# Nanobody variants against a bacterial GIY-YIG catalytic domain-containing protein

Target sequence: MSLFKSLVSAAVKQVNKVNSFEFVKNNAPNEIGVYIMKLNGKVMYVGRAIENRDGQSTRGLRKRLQEHWRGAGNCKPELYQNRDQLTVTLKVCSSVEEAKRLEGQLIRQYNTVENGWNLRYEEWR

Starting nanobody, numbered sequentially along the chain: EVQLVESGGGLVQPGGSLRLSCAASGFTIRRSDYIGWVRRAPGKGEELVAYIRIKRGITDYADSVKGRFTISADISKNTAYLQMNSLRVEDTAVYYCAKSPWDFIFDFDHWGQGTLVTVSS

Folding the sequences together gives this model.
């Protein structure tokens, strides 16, 4: 492998490392918002982190991502199975209503029901 | 070309201060961008120490640096800054700045080559 190809490969790995699911679950703000899971650059799943789902007022993006990382019982198996290859990006929201709206908008925009791992009802919830 | 350039690293004694700069070249930092500082200490993984959402100037910090580090941006100079006060040996690391567009955080698409900060007596 030429030195140029090695340098380019190293730079790509570094960018993917700081956007990796492993990195983001440890470094995300624990706020209300939405998250997008990508596999090889393709958007596969859109989810939300909102407070008060089970009477808990402090659930946020960091906690929700860590649940998916562990493969908790209410989480998508595809996220756990692919966790080492996923990259994650997120938007912090100012309200639960904004997060719900944005989640649905992103599911429709990327068509993750047909192209990814979202279920139809998640698009409109 | 399109790049981020870090500067301001160096050798400093514990309790000292440094100001890191992250200048964008070949593009303009936009209101929809986040700028973040990531550090890598010898033998340790990467840590996001601070970020700023340009649009509203909203900042957040890792617990390890909260109260000691301050991130800021000067859009007119196309530059972000990390003021590091009360430095500790544990802050020794290579510091990288990174940019994430479109109001997303952790969609970093540009970053620099890094600047070394060494905190040693």
């Amino acid at each position: 492998m030429s030195l140029f190809k090695s340098l380019v490969s190293a730079a790509v790995k570094q960018v993917n490392k700081v956007n990796s699911f492993e990195f983001v679950k440890n470094n995300a703000p624990n706020e209300i918002g939405v998250y997008i899971m990508k596999l090889n650059g393709k958007v596969m799943y859109v989810g939300r982190a909102i407070e008060n789902r089970d009477g808990q007022s402090t659930r946020g993006l960091r906690k929700r991502l860590q649940e998916h990382w562990r493969g908790a019982g209410n989480c998508k198996p595809e996220l756990y199975q692919n966790r080492d290859q996923l990259t994650v990006t997120l938007k912090v929201c100012s309200s639960v209503e904004e997060a719900k709206r944005l989640e649905g908008q992103l599911i429709r925009q990327y068509n993750t029901v047909e192209n990814g791992w979202n279920l139809r009802y998640e698009e409109w919830r | 070309e399109v790049q981020l350039v870090e500067s301001g690293g160096g050798l400093v004694q514990p309790g000292g201060s440094l100001r890191l700069s992250c200048a964008a070249s070949g593009f303009t930092i936009r209101r929809s961008d986040y700028i973040g500082w990531v550090r890598r200490a010898p033998g340790k993984g990467e840590e996001l120490v601070a970020y700023i959402r340009i649009k509203r100037g909203i900042t957040d910090y890792a617990d390890s640096v909260k109260g000691r580090f301050t991130i800021s941006a000067d859009i007119s100079k196309n530059t972000a800054y990390l003021q590091m006060n009360s430095l500790r040996v544990e802050d020794t690391a290579v510091y990288y700045c990174a940019k994430s567009p479109w109001d997303f955080i952790f969609d970093f698409d540009h970053w620099g080559q890094g600047t070394l900060v060494t905190v040693s007596s």

All structures and outcomes described here were computed, and none rests on a measured affinity.

## CDR3 and the target strand

The first variant, p.Ile105Leu, changed a CDR3 residue that rested on target Leu90 and hydrogen-bonded through its backbone to Thr89 and Leu90. It performed about as well in silico as the starting design, which remained the reference. Leucine kept those bonds while its packing moved to target Pro29. Backbone bonding was probably indifferent to such a similar side chain.

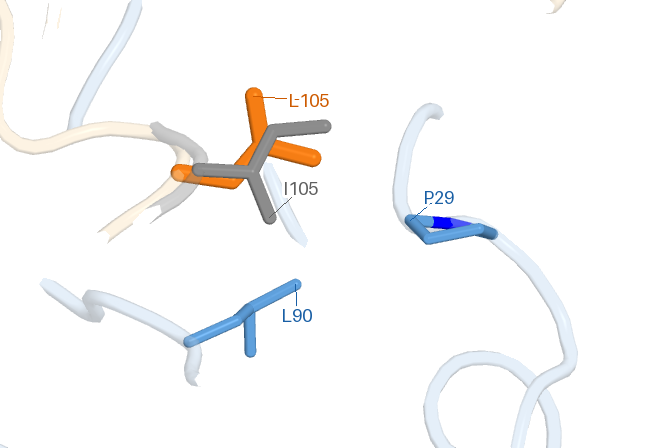
Binder p.Ile105Leu is shown with the old side chain in gray, the new one in orange, and target Pro29 and Leu90 in blue. Only one of the repeated predictions is pictured each time, with dashes for its possible hydrogen bonds; the discussion ignores those that don't recur across predictions.

In p.Asp103Glu + p.Phe106Tyr, the original aspartate only grazed target Leu90 and Lys91, whereas the phenylalanine sat among target Phe23, Val24, Asn27, Ala28 and Leu90. This was a far poorer predicted binder, with no reliable pose. A hydroxyl may have been costly in that largely nonpolar pocket, although neither mutation was tested alone.

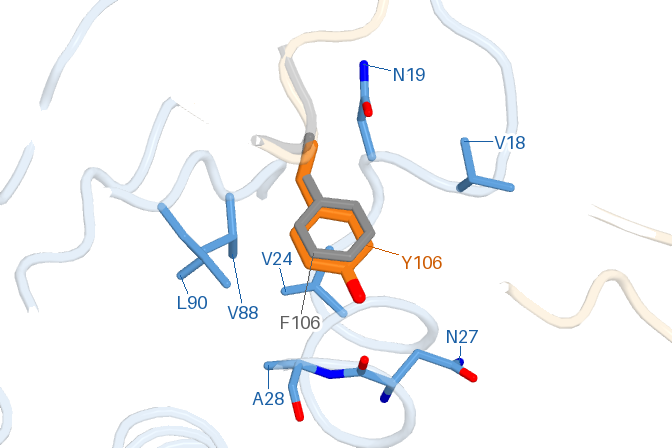
Binder p.Phe106Tyr is shown among target residues including Val24, Asn27, Ala28 and Leu90.

On its own, p.Phe106Ser replaced the same pocket-filling ring with a small polar group. The variant underperformed badly in silico and could not be placed with confidence. Serine presumably left the space between the target's helix and strand unfilled.

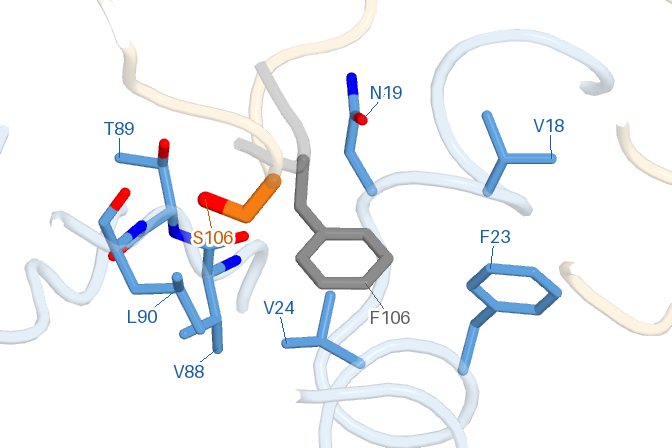
The p.Phe106Ser variant is laid onto the reference pose near target Phe23, Val24 and Leu90.

The mutation p.Phe104Asn removed a ring lying across target Ile36, Thr89, Leu90 and Lys91. The result was a much poorer predicted binder that lacked a dependable pose. In this background, the loop apparently relied on the ring's packing.

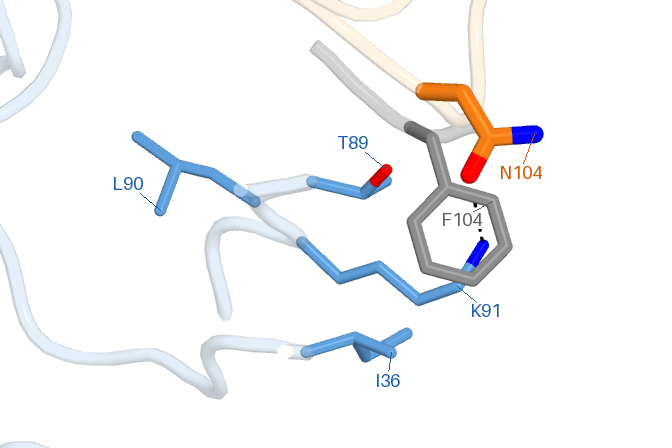
Binder p.Phe104Asn appears beside target Ile36, Thr89, Leu90 and Lys91.

The pair p.Phe104Asn + p.Ile105Leu altered neighbors that both touched target Thr89 and Leu90. It too fell far below the reference in silico, and its placement was uncertain. Leucine at 105 evidently did not compensate for the missing ring.

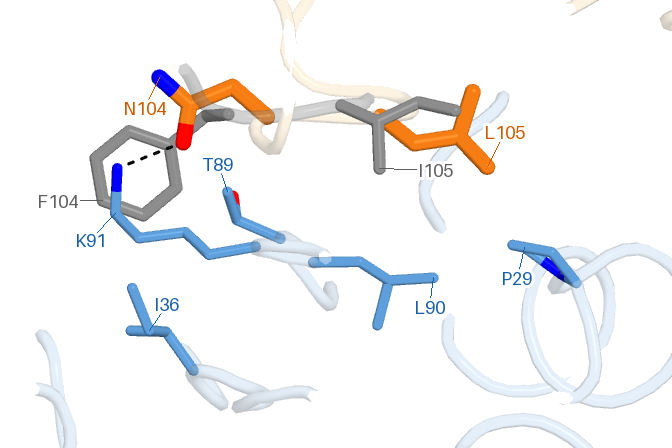
Binder p.Phe104Asn + p.Ile105Leu appears with target Pro29, Ile36 and Thr89 through Lys91.

With p.Trp102Asn, a bulky CDR3 residue that only brushed target Lys91 became small and polar. This variant was a better predicted binder and became the reference. Asn102 was just as peripheral, but binder Asp103 now leaned on target Lys91, while framework Leu48 lost its backbone hydrogen bond to target Asn27. Removing a large ring that contributed little contact may have helped the loop settle.

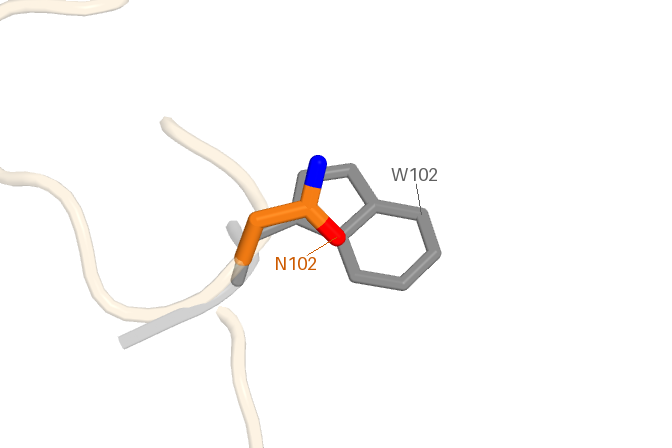
Binder p.Trp102Asn is shown with no target residue near enough to draw.

Next, p.Asp103Gly + p.Asp107Leu removed the aspartate resting on target Lys91 and the one salt-bridged to target Lys38, respectively. The variant underperformed heavily in silico, yielding no trustworthy complex. Lost charge pairing, glycine's added flexibility, or both could have been responsible.

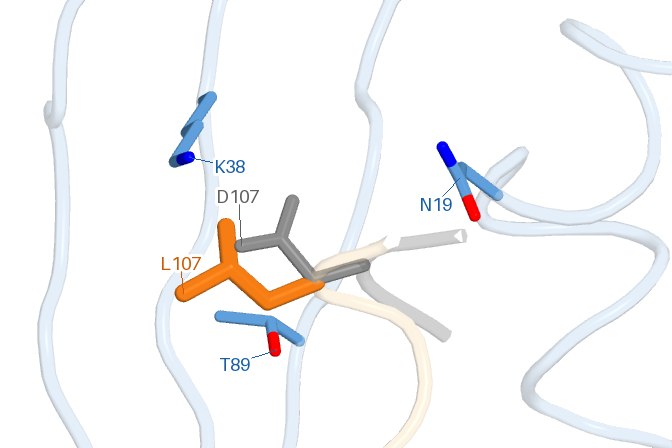
Binder p.Asp107Leu is drawn with target Asn19, Lys38 and Thr89.

The variant p.Ile105Pro + p.Phe106Leu replaced the isoleucine contacting target Pro29, Thr89 and Leu90 along with the pocket phenylalanine. It was a far poorer predicted binder, and its pose shifted. Pro105 touched target Pro29, Leu90 and Val92 without the former backbone bonds, while Leu106 reached only Val24 and Asn27. Proline lacks an amide hydrogen and may have disrupted strand pairing, but the change at 106 could also explain the decline.

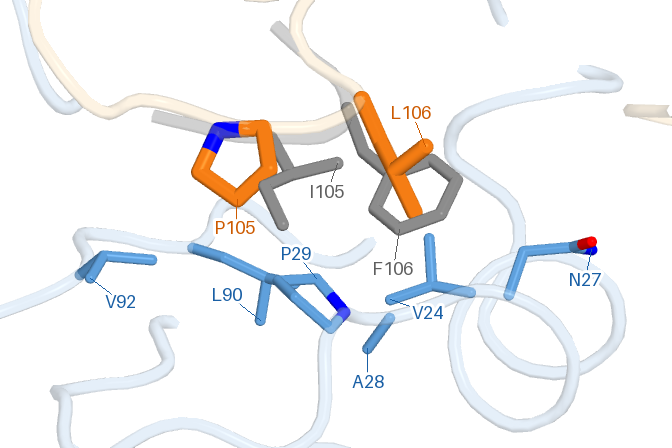
Binder p.Ile105Pro + p.Phe106Leu is shown near target Val24, Asn27, Pro29 and Leu90, with the old binder laid onto the new pose.

## CDR1, CDR2 and the pocket region

In CDR2, p.Tyr51Trp enlarged a residue that lightly touched target Pro29. The variant underperformed the reference in silico. Trp51 had no consistent target contact. Elsewhere, the bond from binder Leu48 to target Asn27 returned, but binder Glu46 and Asp103 lost packing contacts. The larger ring may have nudged the nanobody into a less favorable position.

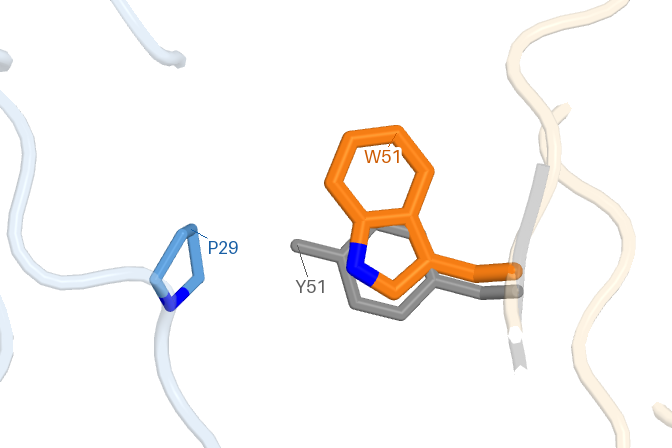
Binder p.Tyr51Trp is shown beside target Pro29.

The combination p.Tyr34Trp + p.Phe106Ile changed a CDR1 residue skimming target Val92 and the ring between target Val24 and Leu90. A much poorer predicted binder resulted, with no convincing pose. Branched isoleucine probably fitted the pocket less well than a flat ring, though Trp34 may have contributed.

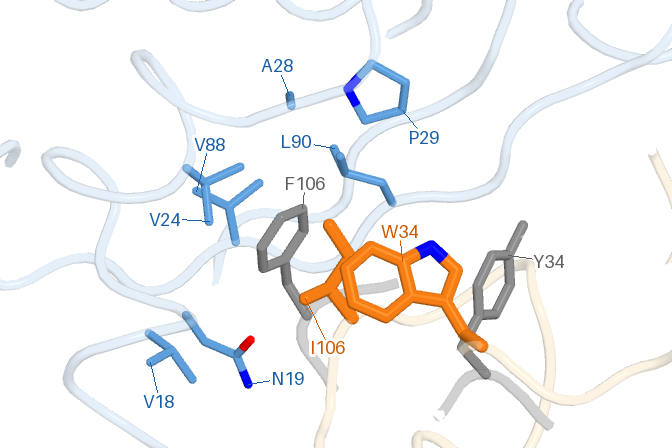
Binder p.Tyr34Trp + p.Phe106Ile appears with target residues including Val24, Ala28, Pro29 and Leu90.

Tested alone, p.Phe106Leu kept a hydrophobic side chain where the ring had met target Phe23, Val24, Asn27, Ala28 and Leu90. It underperformed by a wide margin in silico, and no reliable placement emerged. The pocket seemed to require phenylalanine's size and shape as well as its hydrophobicity.

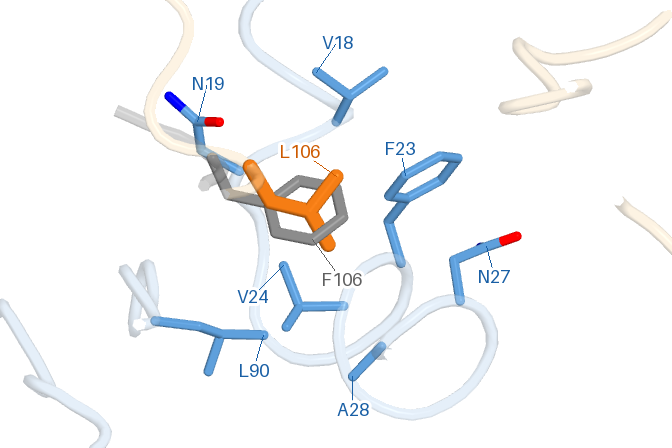
Binder p.Phe106Leu is drawn among target residues including Phe23, Val24, Asn27 and Leu90.

In p.Arg53Leu + p.Ile105Leu, a CDR2 arginine without a lasting target contact changed together with the isoleucine against target Pro29 and Leu90. The pair outperformed the reference in silico, and both mutations were carried forward. Leu53 also lacked a stable contact, and Leu105 preserved isoleucine's packing and backbone bonds. Binder Tyr51 settled against target Pro29, and binder Leu48 regained its bond to target Asn27. The earlier neutral result for p.Ile105Leu suggested an indirect contribution from position 53, but the background had changed, so the credit could not be assigned.

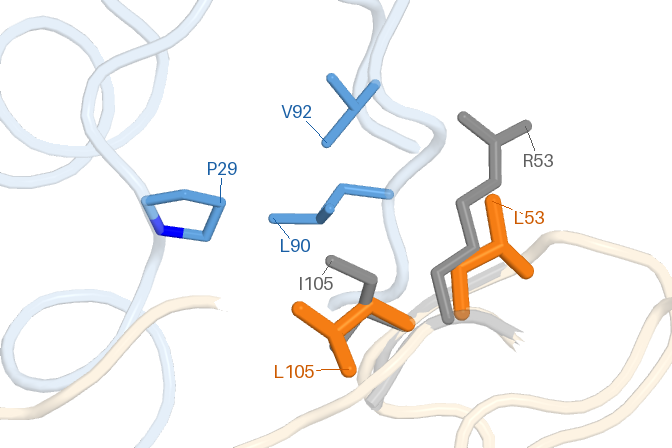
Binder p.Arg53Leu + p.Ile105Leu is shown with target Pro29, Leu90 and Val92.

## The surface around target Lys38 and Lys91

The variant p.Tyr51Phe + p.Phe104Glu removed the hydroxyl from the ring on target Pro29 and put an acid in place of the ring spanning target Ile36 and Thr89 through Lys91. It was a comparable predicted binder, so the reference stayed. Phe51 still met Pro29, while Glu104 formed salt bridges with target Lys38 and Lys91 and a hydrogen bond with Thr89. These gains may have been offset by the loss of ring packing and of backbone bonds from binder Leu105 and Phe108.

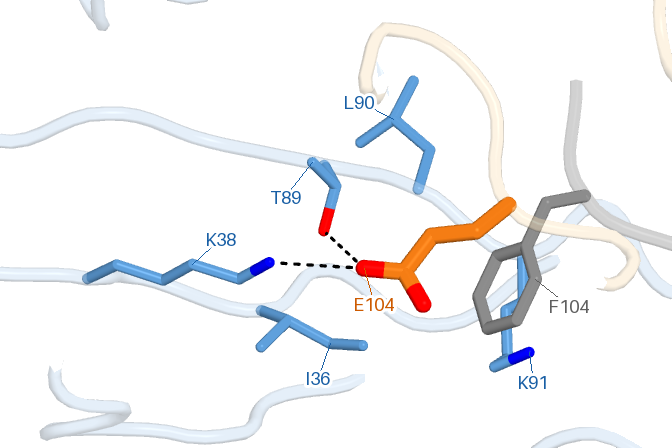
Binder p.Phe104Glu appears with target Ile36, Lys38 and Thr89 through Lys91.

The mutation p.Phe104Asn then removed the same ring from the target strand, this time in a binder carrying Leu53, Asn102 and Leu105. It gave a better predicted binder, which became the reference. Asn104 lay against target Thr89 and hydrogen-bonded to Lys91. The backbone bond to Thr89 passed from binder Leu105 to Phe106, and binder Asn102 gained one to Lys91. Because Leu105 alone had not rescued this mutation, Asn102, Leu53 or both probably allowed the loop to use polar contacts here.

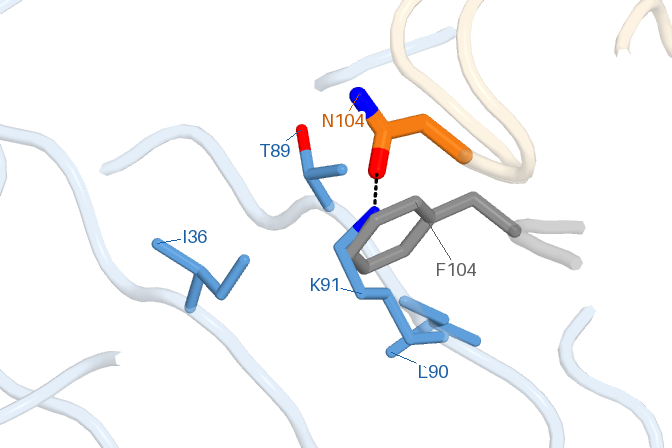
Binder p.Phe104Asn is drawn against target Ile36, Thr89, Leu90 and Lys91.

With p.Asn104Val + p.Leu105Glu, the amide bonded to target Lys91 became nonpolar, and the leucine on target Pro29 became charged. The variant underperformed severely in silico and had no credible pose. Valine could not supply the side-chain hydrogen bond, and glutamate probably suited the proline surface poorly; either could have mattered.

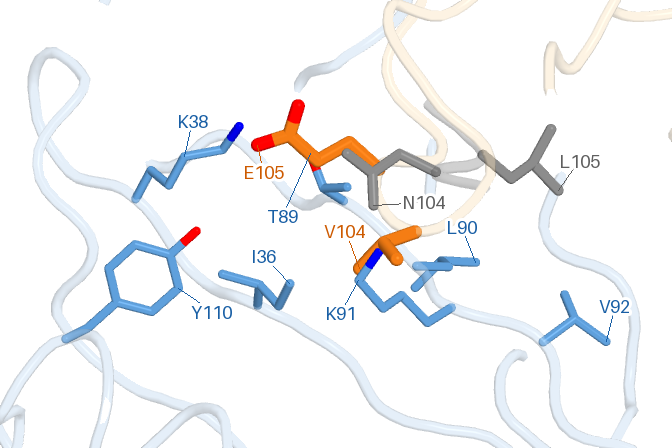
The p.Asn104Val + p.Leu105Glu variant is laid onto the reference pose near target Ile36, Lys38 and Thr89 through Val92.

The pair p.Leu105Ile + p.Asp107Leu changed the residue backbone-paired with target Leu90 and the aspartate contacting target Lys38 and Thr89. This was a far poorer predicted binder. Ile105 only grazed the strand, binder Phe106 took over the bond to Leu90, and Leu107 touched target Asn19 instead. Since isoleucine had been tolerated earlier, the lost salt bridge was the likelier cause, though it was not isolated.

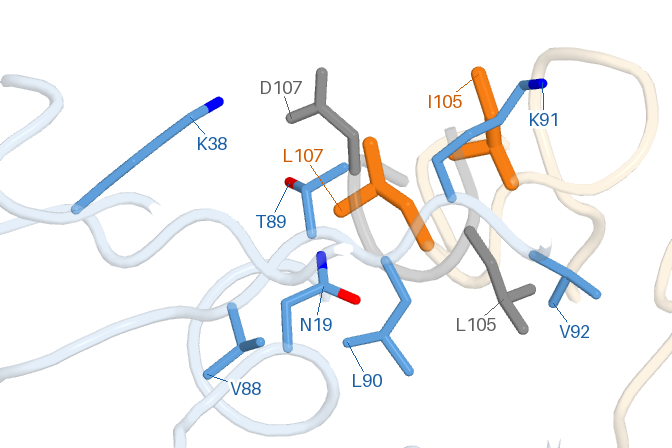
Binder p.Leu105Ile + p.Asp107Leu appears with target Asn19, Lys38 and Val88 through Val92.

In p.Asn104Tyr + p.Phe106Trp, larger aromatics replaced the asparagine by target Thr89 and Lys91 and the phenylalanine in the pocket. The variant greatly underperformed in silico, leaving its position unresolved. Tryptophan may have overfilled the pocket, although an effect of Tyr104 could not be excluded.

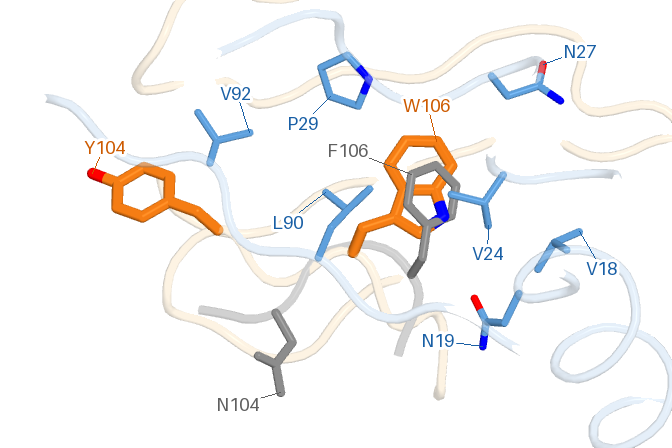
Binder p.Asn104Tyr + p.Phe106Trp is shown with target residues including Val24, Asn27, Pro29 and Leu90.

## The whole interface

The best design carried p.Arg53Leu + p.Trp102Asn + p.Phe104Asn + p.Ile105Leu. It was a far better predicted binder than the start, with a confidently modelled interface.

Final sequence: EVQLVESGGGLVQPGGSLRLSCAASGFTIRRSDYIGWVRRAPGKGEELVAYILIKRGITDYADSVKGRFTISADISKNTAYLQMNSLRVEDTAVYYCAKSPNDNLFDFDHWGQGTLVTVSS

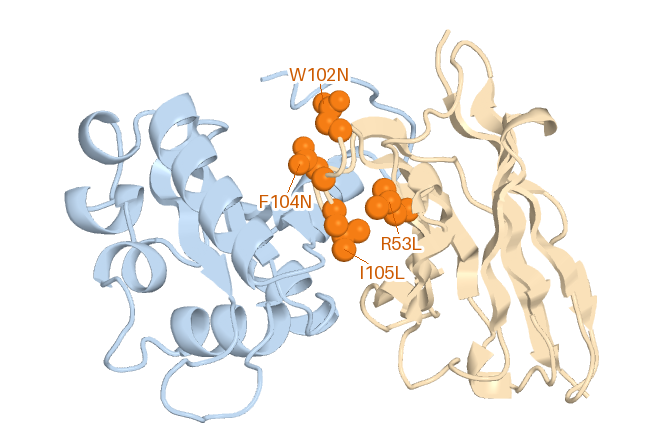
The final complex shows the target in pale blue, the binder in pale orange, and side chains differing from the start as orange spheres.

The predictions favored a CDR3 that paired its backbone with the target strand around Leu90 and placed Phe106 in the adjoining pocket. They also favored leucine or isoleucine at binder position 105, near target Pro29, and Asp107 opposite target Lys38, although that aspartate was never changed alone. Asparagine was preferred to tryptophan at 102. Position 104 depended on its surroundings, with asparagine beating phenylalanine only in the background carrying Leu53, Asn102 and Leu105.

Around this core, a tyrosine-sized ring at binder position 51 suited target Pro29. Binder Arg40, Glu46, Leu48, Phe108 and Trp111 covered the target's helices, including a salt bridge to Lys17 and aromatic packing on Val18, but were never varied. The changes to avoid, on these predictions, were any tested replacement of Phe106, tryptophan at 51 and, judging from paired mutations only, proline or glutamate at 105 and loss of the charge at 107.